Supplementary Note: Serial substitutions in an antibody Fv directed at an SH3 domain-containing protein

The site considered here poses a mixed chemical problem. It is lined with tyrosines, which offer broad aromatic faces and polar hydroxyl groups, but it is also scattered with acidic and basic side chains and includes glycine-rich loop, where much of what a binder can reach is backbone. A binder must therefore cover aromatic surface, pair charges correctly and follow the loop closely without crowding it. The target was an SH3 domain-containing protein from Rhabditida, and the sequence used may be a single domain of it. SH3 domains are best known for binding proline-rich peptides through an aromatic groove. All structures and outcomes below are a prediction model's view of the interface; none was measured in a laboratory.

Target sequence: MVLGTALARYHYDATPDEAGGTIITMNEGDELLLLERDMGDGWTRVRHRISNAEGFVPTSYLDCKWYGSSTSR

Starting antibody, heavy and light variable domains: VH: QVQLQQWGAGLLKPSETLSLTCGVYGESFRRHLWSWVRQPPGKRLEWIGEINHSGSTKYHPSLKSRVTISLDMSKNQFSLNLTSVTAADTAVYFCARIGPGLSNAFDPWGQGTLVTVSS VL: DIQMTQSPSFVSASVGDRVTITCRASQGDTYGVAWYQQKPGKAPKLVIYAADKLQSGVPSRFSGSGSGTEFTLTISSLQPEDFATYYCQHGFGNPSFGQGTKLEIK

Here is the predicted structure of the unmutated complex.
Amino acid sequence: MVLGTALARYHYDATPDEAGGTIITMNEGDELLLLERDMGDGWTRVRHRISNAEGFVPTSYLDCKWYGSSTSR
Amino acid sequence: QVQLQQWGAGLLKPSETLSLTCGVYGESFRRHLWSWVRQPPGKRLEWIGEINHSGSTKYHPSLKSRVTISLDMSKNQFSLNLTSVTAADTAVYFCARIGPGLSNAFDPWGQGTLVTVSS
Amino acid sequence: DIQMTQSPSFVSASVGDRVTITCRASQGDTYGVAWYQQKPGKAPKLVIYAADKLQSGVPSRFSGSGSGTEFTLTISSLQPEDFATYYCQHGFGNPSFGQGTKLEIK
């Protein structure tokens, strides 16, 4: 289920319709759990570690550490 | 298809300000990071800095005091200013996007601009 | 900042050879390692991202592997168009690049 962890490199204010799903707000430095890989549309599905909110954030705004073979093992 | 095209003056004297512009064609600035990278002759690529759609920037610490990256949303362009240049700033300068699904890899790149600072 | 060190600095090889280039990161868990091909006078071209993912439009003879601090780019059967300089890059935090490996025709 959780595929890795990430830190938010930038603040992002959600807008309602950018990803075709729920987009969440994150602050610079927030810790996130990685739930799905970016499918090529520029969004990564995450869970906010503190609030437990789930949704999409811009992929390029994240410093990701993926577990397993989709990132180097 | 996203394309980056860059322009600006390529010959400078010491103490002048380097100024380059990158036009972004085929998408808006939102969701991605927009970067400048340089390559001194025969040397490795060096990341200069980046900007997001809201104007937030991060810069390489060694250049932070001299560099400004800016957006022009109306023209869909972003720019690089590097003040007080010396011969050490001679390099090919590229704009580049940190692309979707690429986990902080650069794609696409601009065509590059050779900037020469006379000694 | 993470430093990336490539080896070898030069490879002299013939068409059809198998070539492996290595990149080592100064710190572990460098996710998002990418490999670029650069020909003289041209911008770098992304070949591999996320250590082992092939970029769209890149021939399948290119592959990447590695984890932790050590990563490799392999070209399984060199073609004439593959002679270029290759760079690795980490994308965690501020990006940085290796010093390059020049692949020359023997």
């Amino acid at each position: 289920m959780v595929l890795g962890t990430a830190l938010a490199r930038y603040h992002y204010d959600a807008t309602p319709d950018e990803a075709g799903g729920t987009i969440i707000t994150m602050n610079e430095g927030d810790e996130l759990l990685l739930l799905e890989r970016d499918m090529g549309d520029g969004w990564t599905r995450v869970r906010h570690r503190i609030s437990n909110a789930e949704g999409f954030v811009p992929t390029s705004y994240l410093d990701c550490k993926w577990y397993g073979s989709s990132t180097s093992r | 298809q996203v394309q980056l095209q860059q322009w600006g003056a390529g010959l400078l004297k010491p103490s002048e300000t380097l100024s380059l512009t990158c036009g972004v064609y085929g998408e808006s600035f939102r969701r991605h990071l927009w970067s400048w990278v340089r390559q001194p002759p025969g040397k490795r690529l060096e990341w200069i800095g980046e900007i997001n759609h809201s104007g937030s920037t991060k810069y390489h610490p060694s250049l932070k005091s001299r560099v400004t990256i800016s957006l022009d949303m109306s023209k869909n362009q972003f720019s690089l200013n590097l003040t007080s240049v010396t011969a050490a700033d001679t390099a090919v300068y590229f704009c580049a996007r940190i692309g979707p699904g690429l986990s902080n890899a650069f794609d696409p790149w601009g065509q590059g601009t050779l900037v020469t600072v006379s000694s | 900042d993470i430093q990336m060190t490539q080896s070898p600095s030069f490879v002299s090889a013939s068409v059809g050879d198998r070539v492996t280039i290595t990149c080592r990161a100064s710190q572990g868990d460098t996710y998002g390692v990418a490999w670029y091909q650069q020909k003289p006078g041209k911008a770098p071209k992304l070949v591999i991202y996320a250590a082992d993912k092939l970029q769209s439009g890149v021939p399948s003879r290119f592959s990447g592997s590695g984890s932790g601090t050590e990563f490799t780019l392999t070209i399984s059967s060199l073609q004439p168009e593959d002679f270029a300089t290759y760079y690795c890059q980490h994308g965690f935090g501020n990006p940085s690049f290796g010093q390059g490996t020049k692949l020359e025709i023997k």

Residues were numbered sequentially along each chain as shown, not by an antibody numbering scheme. In the starting model, heavy-chain R30 paired with target E18 and contacted Y12, heavy E50 paired with target R9, and heavy K58 paired with target E28. Heavy L33 lay against target Y10, S60 and Y61. The light chain contributed Y31 against target W66 and T71, together with F92, G93 and N94 near target R9 and D63. Each variant below was built on the incumbent, the best design at that point, and was compared with it.

The first variant carried G to Y at position 99 of the heavy chain, in the third CDR loop. The glycine had no steady contact with the target. The predicted outcome of this substitution for engagement of the target was a large loss, and the incumbent was retained. The tyrosine could not be placed with confidence, so no contact explains the result; a large aromatic side chain may simply not have been accommodated in the loop as it then stood.

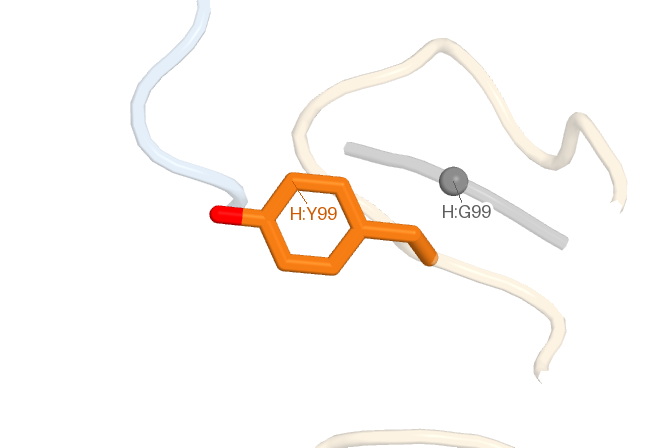
Close-up of heavy-chain G to Y at position 99, with the old side chain in gray and the new one in orange; no target residue, which would be blue, is close enough to be drawn. Throughout, dashed lines are the polar contacts of just the one model drawn; the description keeps to bonds found in a majority of the models.

The second variant carried N to L at position 52 of the heavy chain, in the second CDR loop. The asparagine hydrogen-bonded to target Y61 and packed against it. N to L at position 52 is expected to lower affinity for the target sharply, and it was not carried forward. The leucine had no reliable modelled position. A likely reason is that leucine, being nonpolar, could not replace the hydrogen bond to Y61.

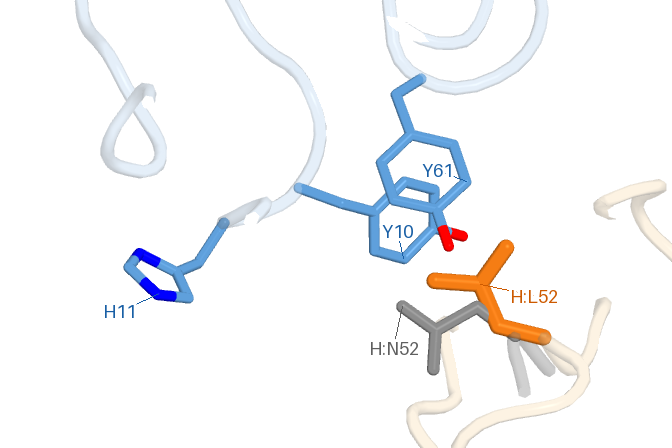
Close-up of heavy-chain N to L at position 52, with target residues Y10, H11 and Y61.

The third variant combined two heavy-chain substitutions, P to E at position 100 and G to L at position 101. The proline made only slight contact with target G40, D41 and G42, and the glycine only slight contact with target D38 and T59. In the double variant, the predicted interaction with the target was essentially preserved, and the incumbent stayed as it was. E100 made no steady contact, while L101 lightly touched D38, G42 and T59. Elsewhere, heavy R30 lost its hydrogen bond to the backbone of target D13. Since both old residues had contributed little, there was probably little to lose, but the two effects cannot be separated.

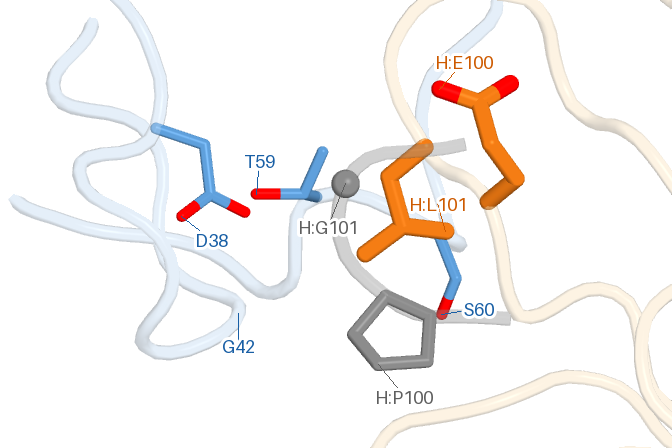
Close-up of heavy-chain P to E at position 100 and G to L at position 101, with the old binder laid onto the new pose and target residues D38, G42, T59 and S60 drawn.

The fourth variant also paired two heavy-chain substitutions, L to T at position 33 and S to K at position 103. L33, in the first CDR loop, packed against target Y10, S60 and Y61; S103 had no steady contact. The predicted outcome of the pair for engagement of the target was a loss, and neither substitution was kept. Neither new residue could be placed confidently. The smaller, more polar threonine would be expected to cover the tyrosines less well, although the lysine may have contributed to the loss.

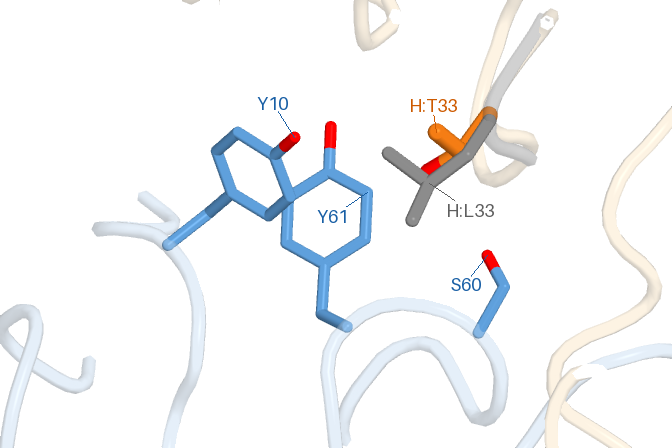
Close-up of heavy-chain L to T at position 33, from the variant that also carried S to K at position 103, laid onto the earlier design's pose with target residues Y10, S60 and Y61.

The fifth variant carried P to G at position 100 of the heavy chain alone. The proline still made only its slight contact with target G40, D41 and G42. P to G at position 100 is expected to raise affinity for the target, and this variant became the incumbent. The glycine lightly touched D38, T59 and S60 instead. Heavy H53 now packed on target Y61, and light T30 packed on target W66 and hydrogen-bonded to its backbone. Glycine is smaller and more flexible than proline, which may have let the loop settle differently.

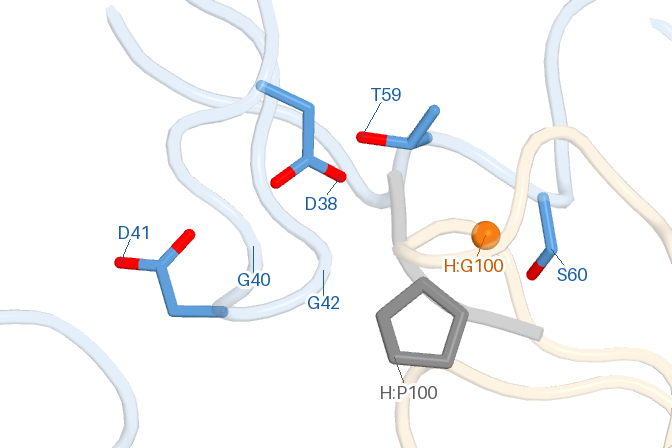
Close-up of heavy-chain P to G at position 100, with target residues D38, G40, D41, G42, T59 and S60.

The sixth variant carried S to I at position 56 of the heavy chain, in the second CDR loop, where the serine packed against target Y10. In the S to I variant, the predicted interaction with the target was weakened, and the serine was retained. The isoleucine still packed on Y10, and light Y31 gained packing on target W66. The listed contacts therefore do not explain the loss.

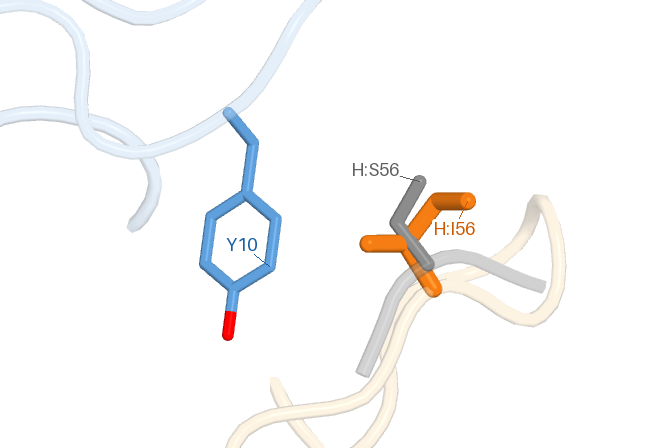
Close-up of heavy-chain S to I at position 56, with target residue Y10.

The seventh variant carried G to Y at position 99 of the heavy chain, this time beside G100 rather than P100. The glycine at 99 again had no steady contact. The predicted outcome for engagement of the target was an improvement, and Y99 was carried forward with G100. The tyrosine hydrogen-bonded to the backbone of target G40. Light Y31 gained packing on target W66, while light T30 lost both its contacts there. The same substitution had fared very differently beside proline, which suggests that the tyrosine depended on the small neighbor at position 100.

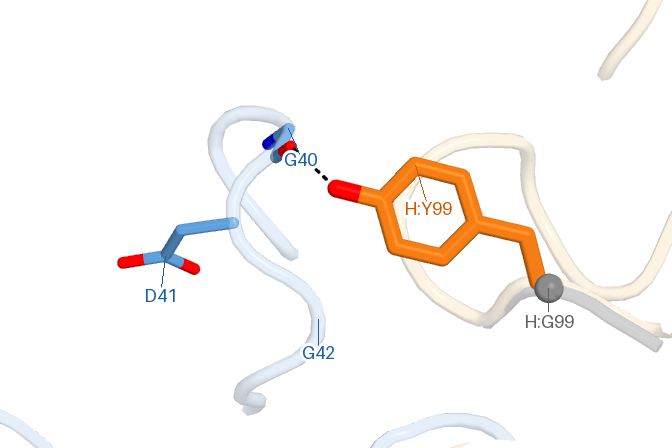
Close-up of heavy-chain G to Y at position 99, with target residues G40, D41 and G42.

The eighth variant carried L to S at position 33 of the heavy chain, where the leucine packed against target Y10, S60 and Y61. L to S at position 33 is expected to lower affinity for the target sharply, and the leucine stayed. The serine had no confident placement. Serine is small and polar, so it probably could not fill the space that leucine occupied against the tyrosines.

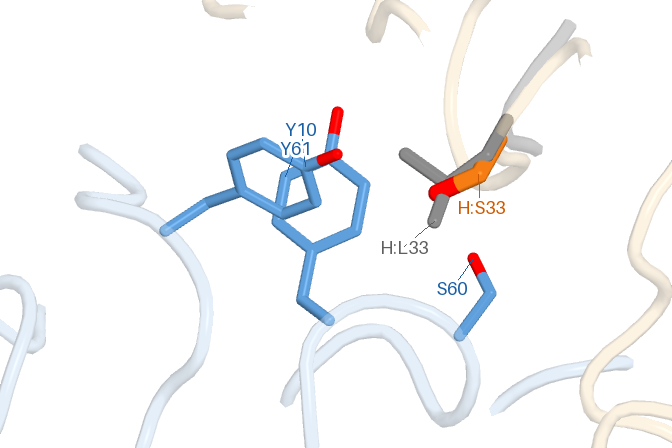
Close-up of heavy-chain L to S at position 33, with target residues Y10, S60 and Y61.

The ninth variant carried G to N at position 100 of the heavy chain. The glycine grazed target D38, G42, T59 and S60. In the G to N variant, the predicted interaction with the target was greatly weakened, and the substitution was dropped. This happened although the asparagine hydrogen-bonded to the backbone of G42 and packed on G42, T59 and S60. Heavy N52 lost packing on target Y10, and light Y31 lost packing on target W66. The added side chain may have crowded the loop, at a cost its own contacts did not repay.

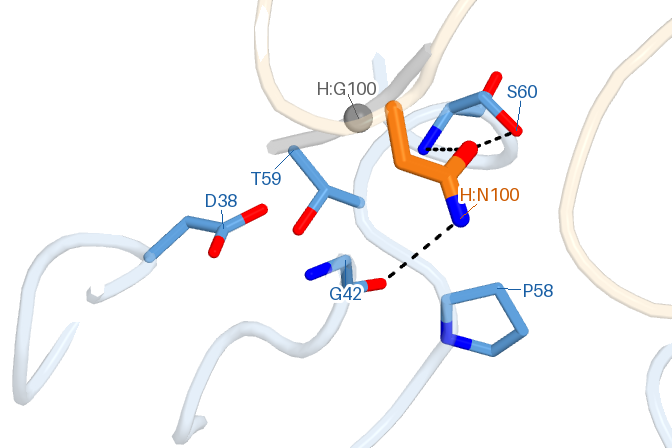
Close-up of heavy-chain G to N at position 100, with target residues D38, G42, P58, T59 and S60.

The tenth variant carried N to S at position 104 of the heavy chain, late in the third CDR loop, where the asparagine packed on target S60. The predicted outcome of this substitution for engagement of the target was a large loss, and N104 was retained. The shorter serine only grazed S60, consistent with its smaller size. Yet heavy L102 gained packing on target R37 and W66, and light D29 gained a salt bridge with target K65, so the contact list alone does not account for so large a drop.

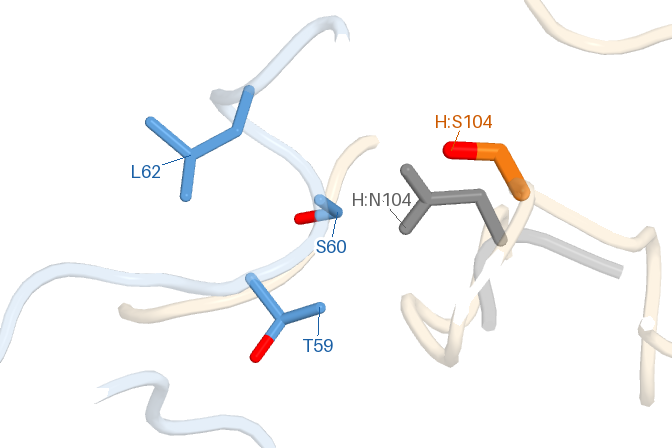
Close-up of heavy-chain N to S at position 104, with target residues T59, S60 and L62.

The eleventh variant carried N to Y at position 94 of the light chain, in its third CDR loop, where the asparagine hydrogen-bonded to target R9. N to Y at position 94 is expected to lower affinity for the target, and the incumbent was unchanged. The tyrosine made no steady contact, and light F92 lost packing on target C64. The lost polar contact with the charged R9 is the simplest explanation.

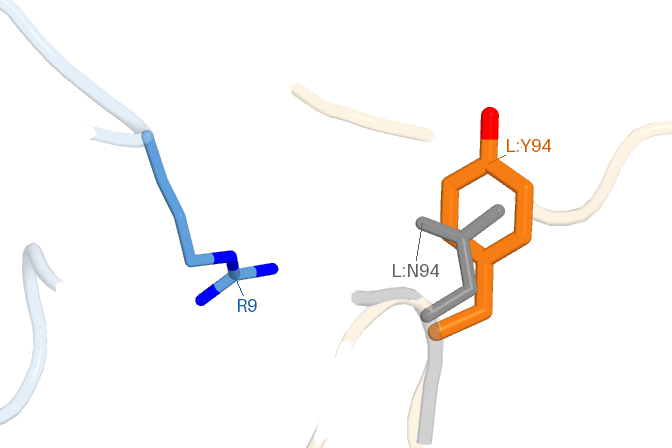
Close-up of light-chain N to Y at position 94, with target residue R9.

The twelfth variant combined R to G at position 31 of the heavy chain with Y to L at position 31 of the light chain. The heavy arginine packed on target W43 and P58, and its side chain hydrogen-bonded to the backbone of D41, while its own backbone hydrogen-bonded to S60. The light tyrosine packed on target W66. In the double variant, the predicted interaction with the target was strengthened, and both substitutions were carried forward. Heavy G31 kept the backbone hydrogen bond to S60, which needs no side chain. Light L31 only grazed target S70, but light T30 regained its packing on W66 and its hydrogen bond to that residue's backbone. The gain cannot be assigned to either substitution alone.

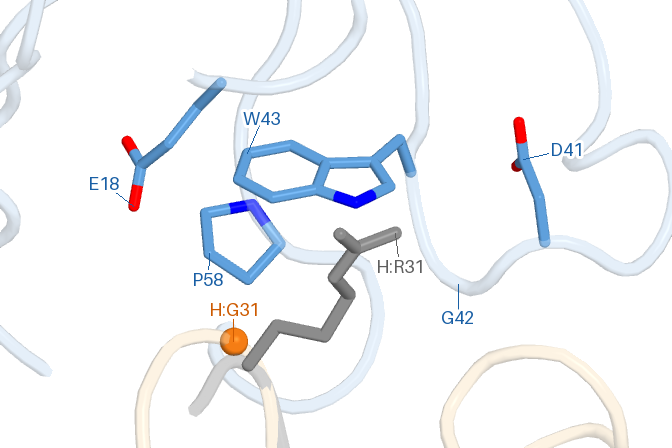
Close-up of heavy-chain R to G at position 31, with target residues E18, D41, G42, W43 and P58.

The thirteenth variant combined L to I at position 33 with G to D at position 100, both in the heavy chain. The leucine packed on target Y10, S60 and Y61, and the glycine grazed D38, G42, T59 and S60. The predicted outcome of the pair for engagement of the target was a large loss, and neither was kept. I33 preserved all the leucine's contacts, whereas D100 only grazed D41 and G42. Heavy Y99 lost its contacts with target G40 and D41, and light N94 lost its hydrogen bond to R9. Negative charge near target D41 may have hurt, but neutral asparagine at 100 had also fared badly, so charge is unlikely to be the whole reason.

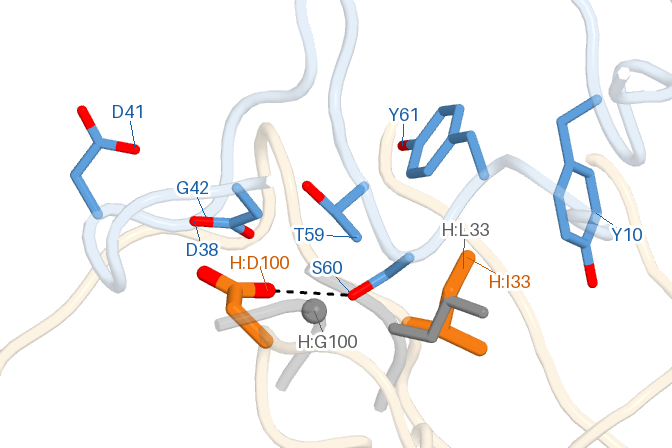
Close-up of heavy-chain L to I at position 33 and G to D at position 100, with target residues Y10, D38, D41, G42, T59, S60 and Y61.

The fourteenth variant carried N to V at position 52 of the heavy chain. In this incumbent the asparagine packed on target Y10 and Y61, without a steady hydrogen bond to Y61. N to V at position 52 is expected to leave affinity for the target about intact, and the asparagine was retained. The valine packed on the same two tyrosines, though heavy H53 lost its packing on Y61. With no steady hydrogen bond to forfeit, a compact nonpolar side chain was probably an adequate substitute.

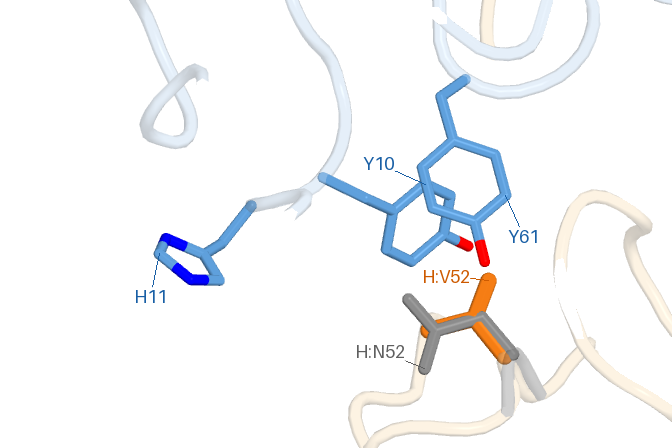
Close-up of heavy-chain N to V at position 52, with target residues Y10, H11 and Y61.

The fifteenth variant carried G to Y at position 100 of the heavy chain, where the glycine grazed target D38, G42, T59 and S60. In the G to Y variant, the predicted interaction with the target was greatly weakened, and G100 stayed. The tyrosine could not be positioned reliably. Its bulk, directly beside Y99, is a plausible cause.

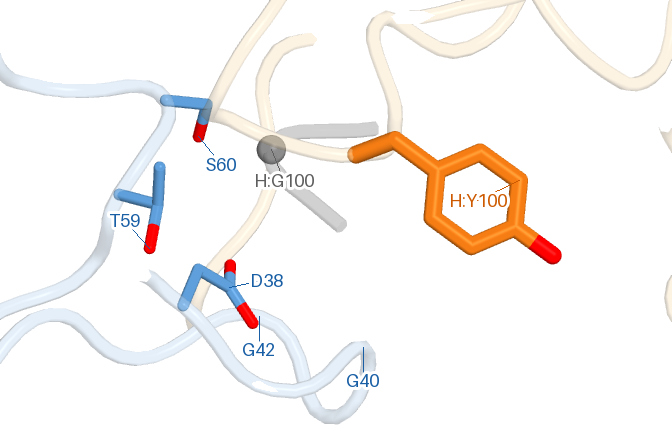
Close-up of heavy-chain G to Y at position 100, with target residues D38, G40, G42, T59 and S60.

The sixteenth variant carried G to S at position 100 of the heavy chain, replacing the same lightly touching glycine. The predicted outcome for engagement of the target was a large loss, and the incumbent was retained. The serine hydrogen-bonded to the backbone of G42 and packed on G42, T59 and S60; heavy N52 gained a hydrogen bond to Y61, and heavy N104 gained packing on S60. Against this, heavy Y99 lost its contacts with G40 and D41, and heavy G31 lost its backbone hydrogen bond to S60. Even a small side chain at 100 seems to have disturbed its neighbors.

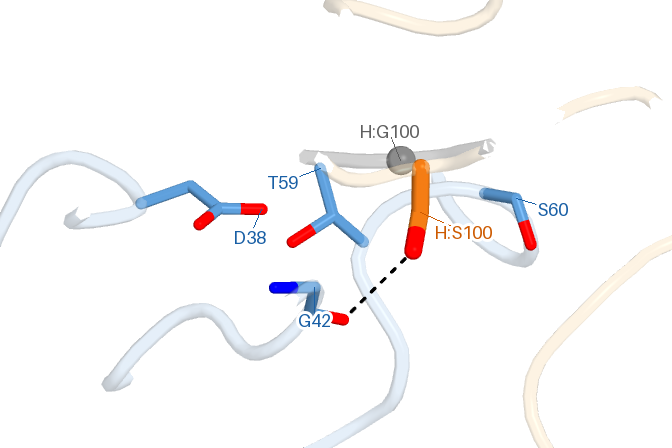
Close-up of heavy-chain G to S at position 100, with target residues D38, G42, T59 and S60.

The best design overall was therefore the twelfth variant. It differed from the starting antibody by R to G at 31, G to Y at 99 and P to G at 100 in the heavy chain, and Y to L at 31 in the light chain, and its predicted engagement of the target was far better than that of the start.

Final antibody, heavy and light variable domains: VH: QVQLQQWGAGLLKPSETLSLTCGVYGESFRGHLWSWVRQPPGKRLEWIGEINHSGSTKYHPSLKSRVTISLDMSKNQFSLNLTSVTAADTAVYFCARIYGGLSNAFDPWGQGTLVTVSS VL: DIQMTQSPSFVSASVGDRVTITCRASQGDTLGVAWYQQKPGKAPKLVIYAADKLQSGVPSRFSGSGSGTEFTLTISSLQPEDFATYYCQHGFGNPSFGQGTKLEIK

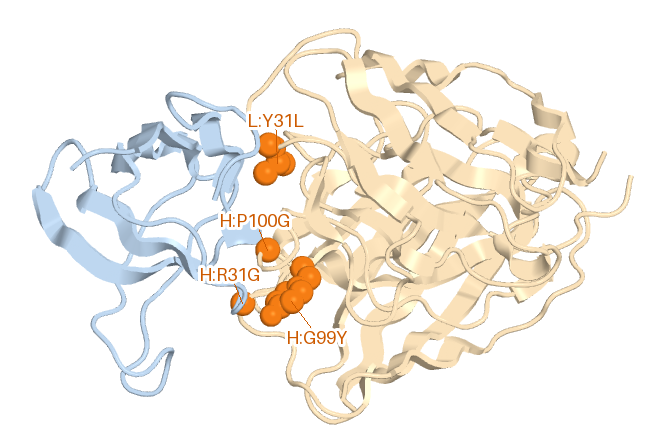
The whole final complex, with the target in pale blue, the binder in pale orange, and the side chains that differ from the starting design shown as orange spheres.

Taken together, the predictions favor a binder that covers the target's tyrosines, matches its charges and keeps the heavy third loop slim where it meets the target's glycine-rich loop. At heavy 33, a leucine against Y10, S60 and Y61 was favored: serine was poor alone, threonine was poor alongside another substitution, and isoleucine kept the contacts but was tested only with an unfavorable partner. At heavy 52, asparagine or a compact valine was tolerated, whereas leucine was not in the earlier background. Serine was preferred to isoleucine at heavy 56, and asparagine to serine at heavy 104.

Heavy 99 and 100 are best considered together. Tyrosine at 99 reached the backbone of G40 when glycine sat at 100, but not when proline did. With Y99 in place, asparagine, serine and tyrosine at 100 were all strongly disfavored, as was aspartate in combination, so side chains there are best avoided even when they add contacts. Light N94 should keep a polar side chain for R9. Glycine at heavy 31 and leucine at light 31 were favored only as a pair. The charged contacts of heavy R30 with E18, E50 with R9 and K58 with E28 persisted in the final model; they were never tested by substitution, but their complementary charges make them sensible to preserve.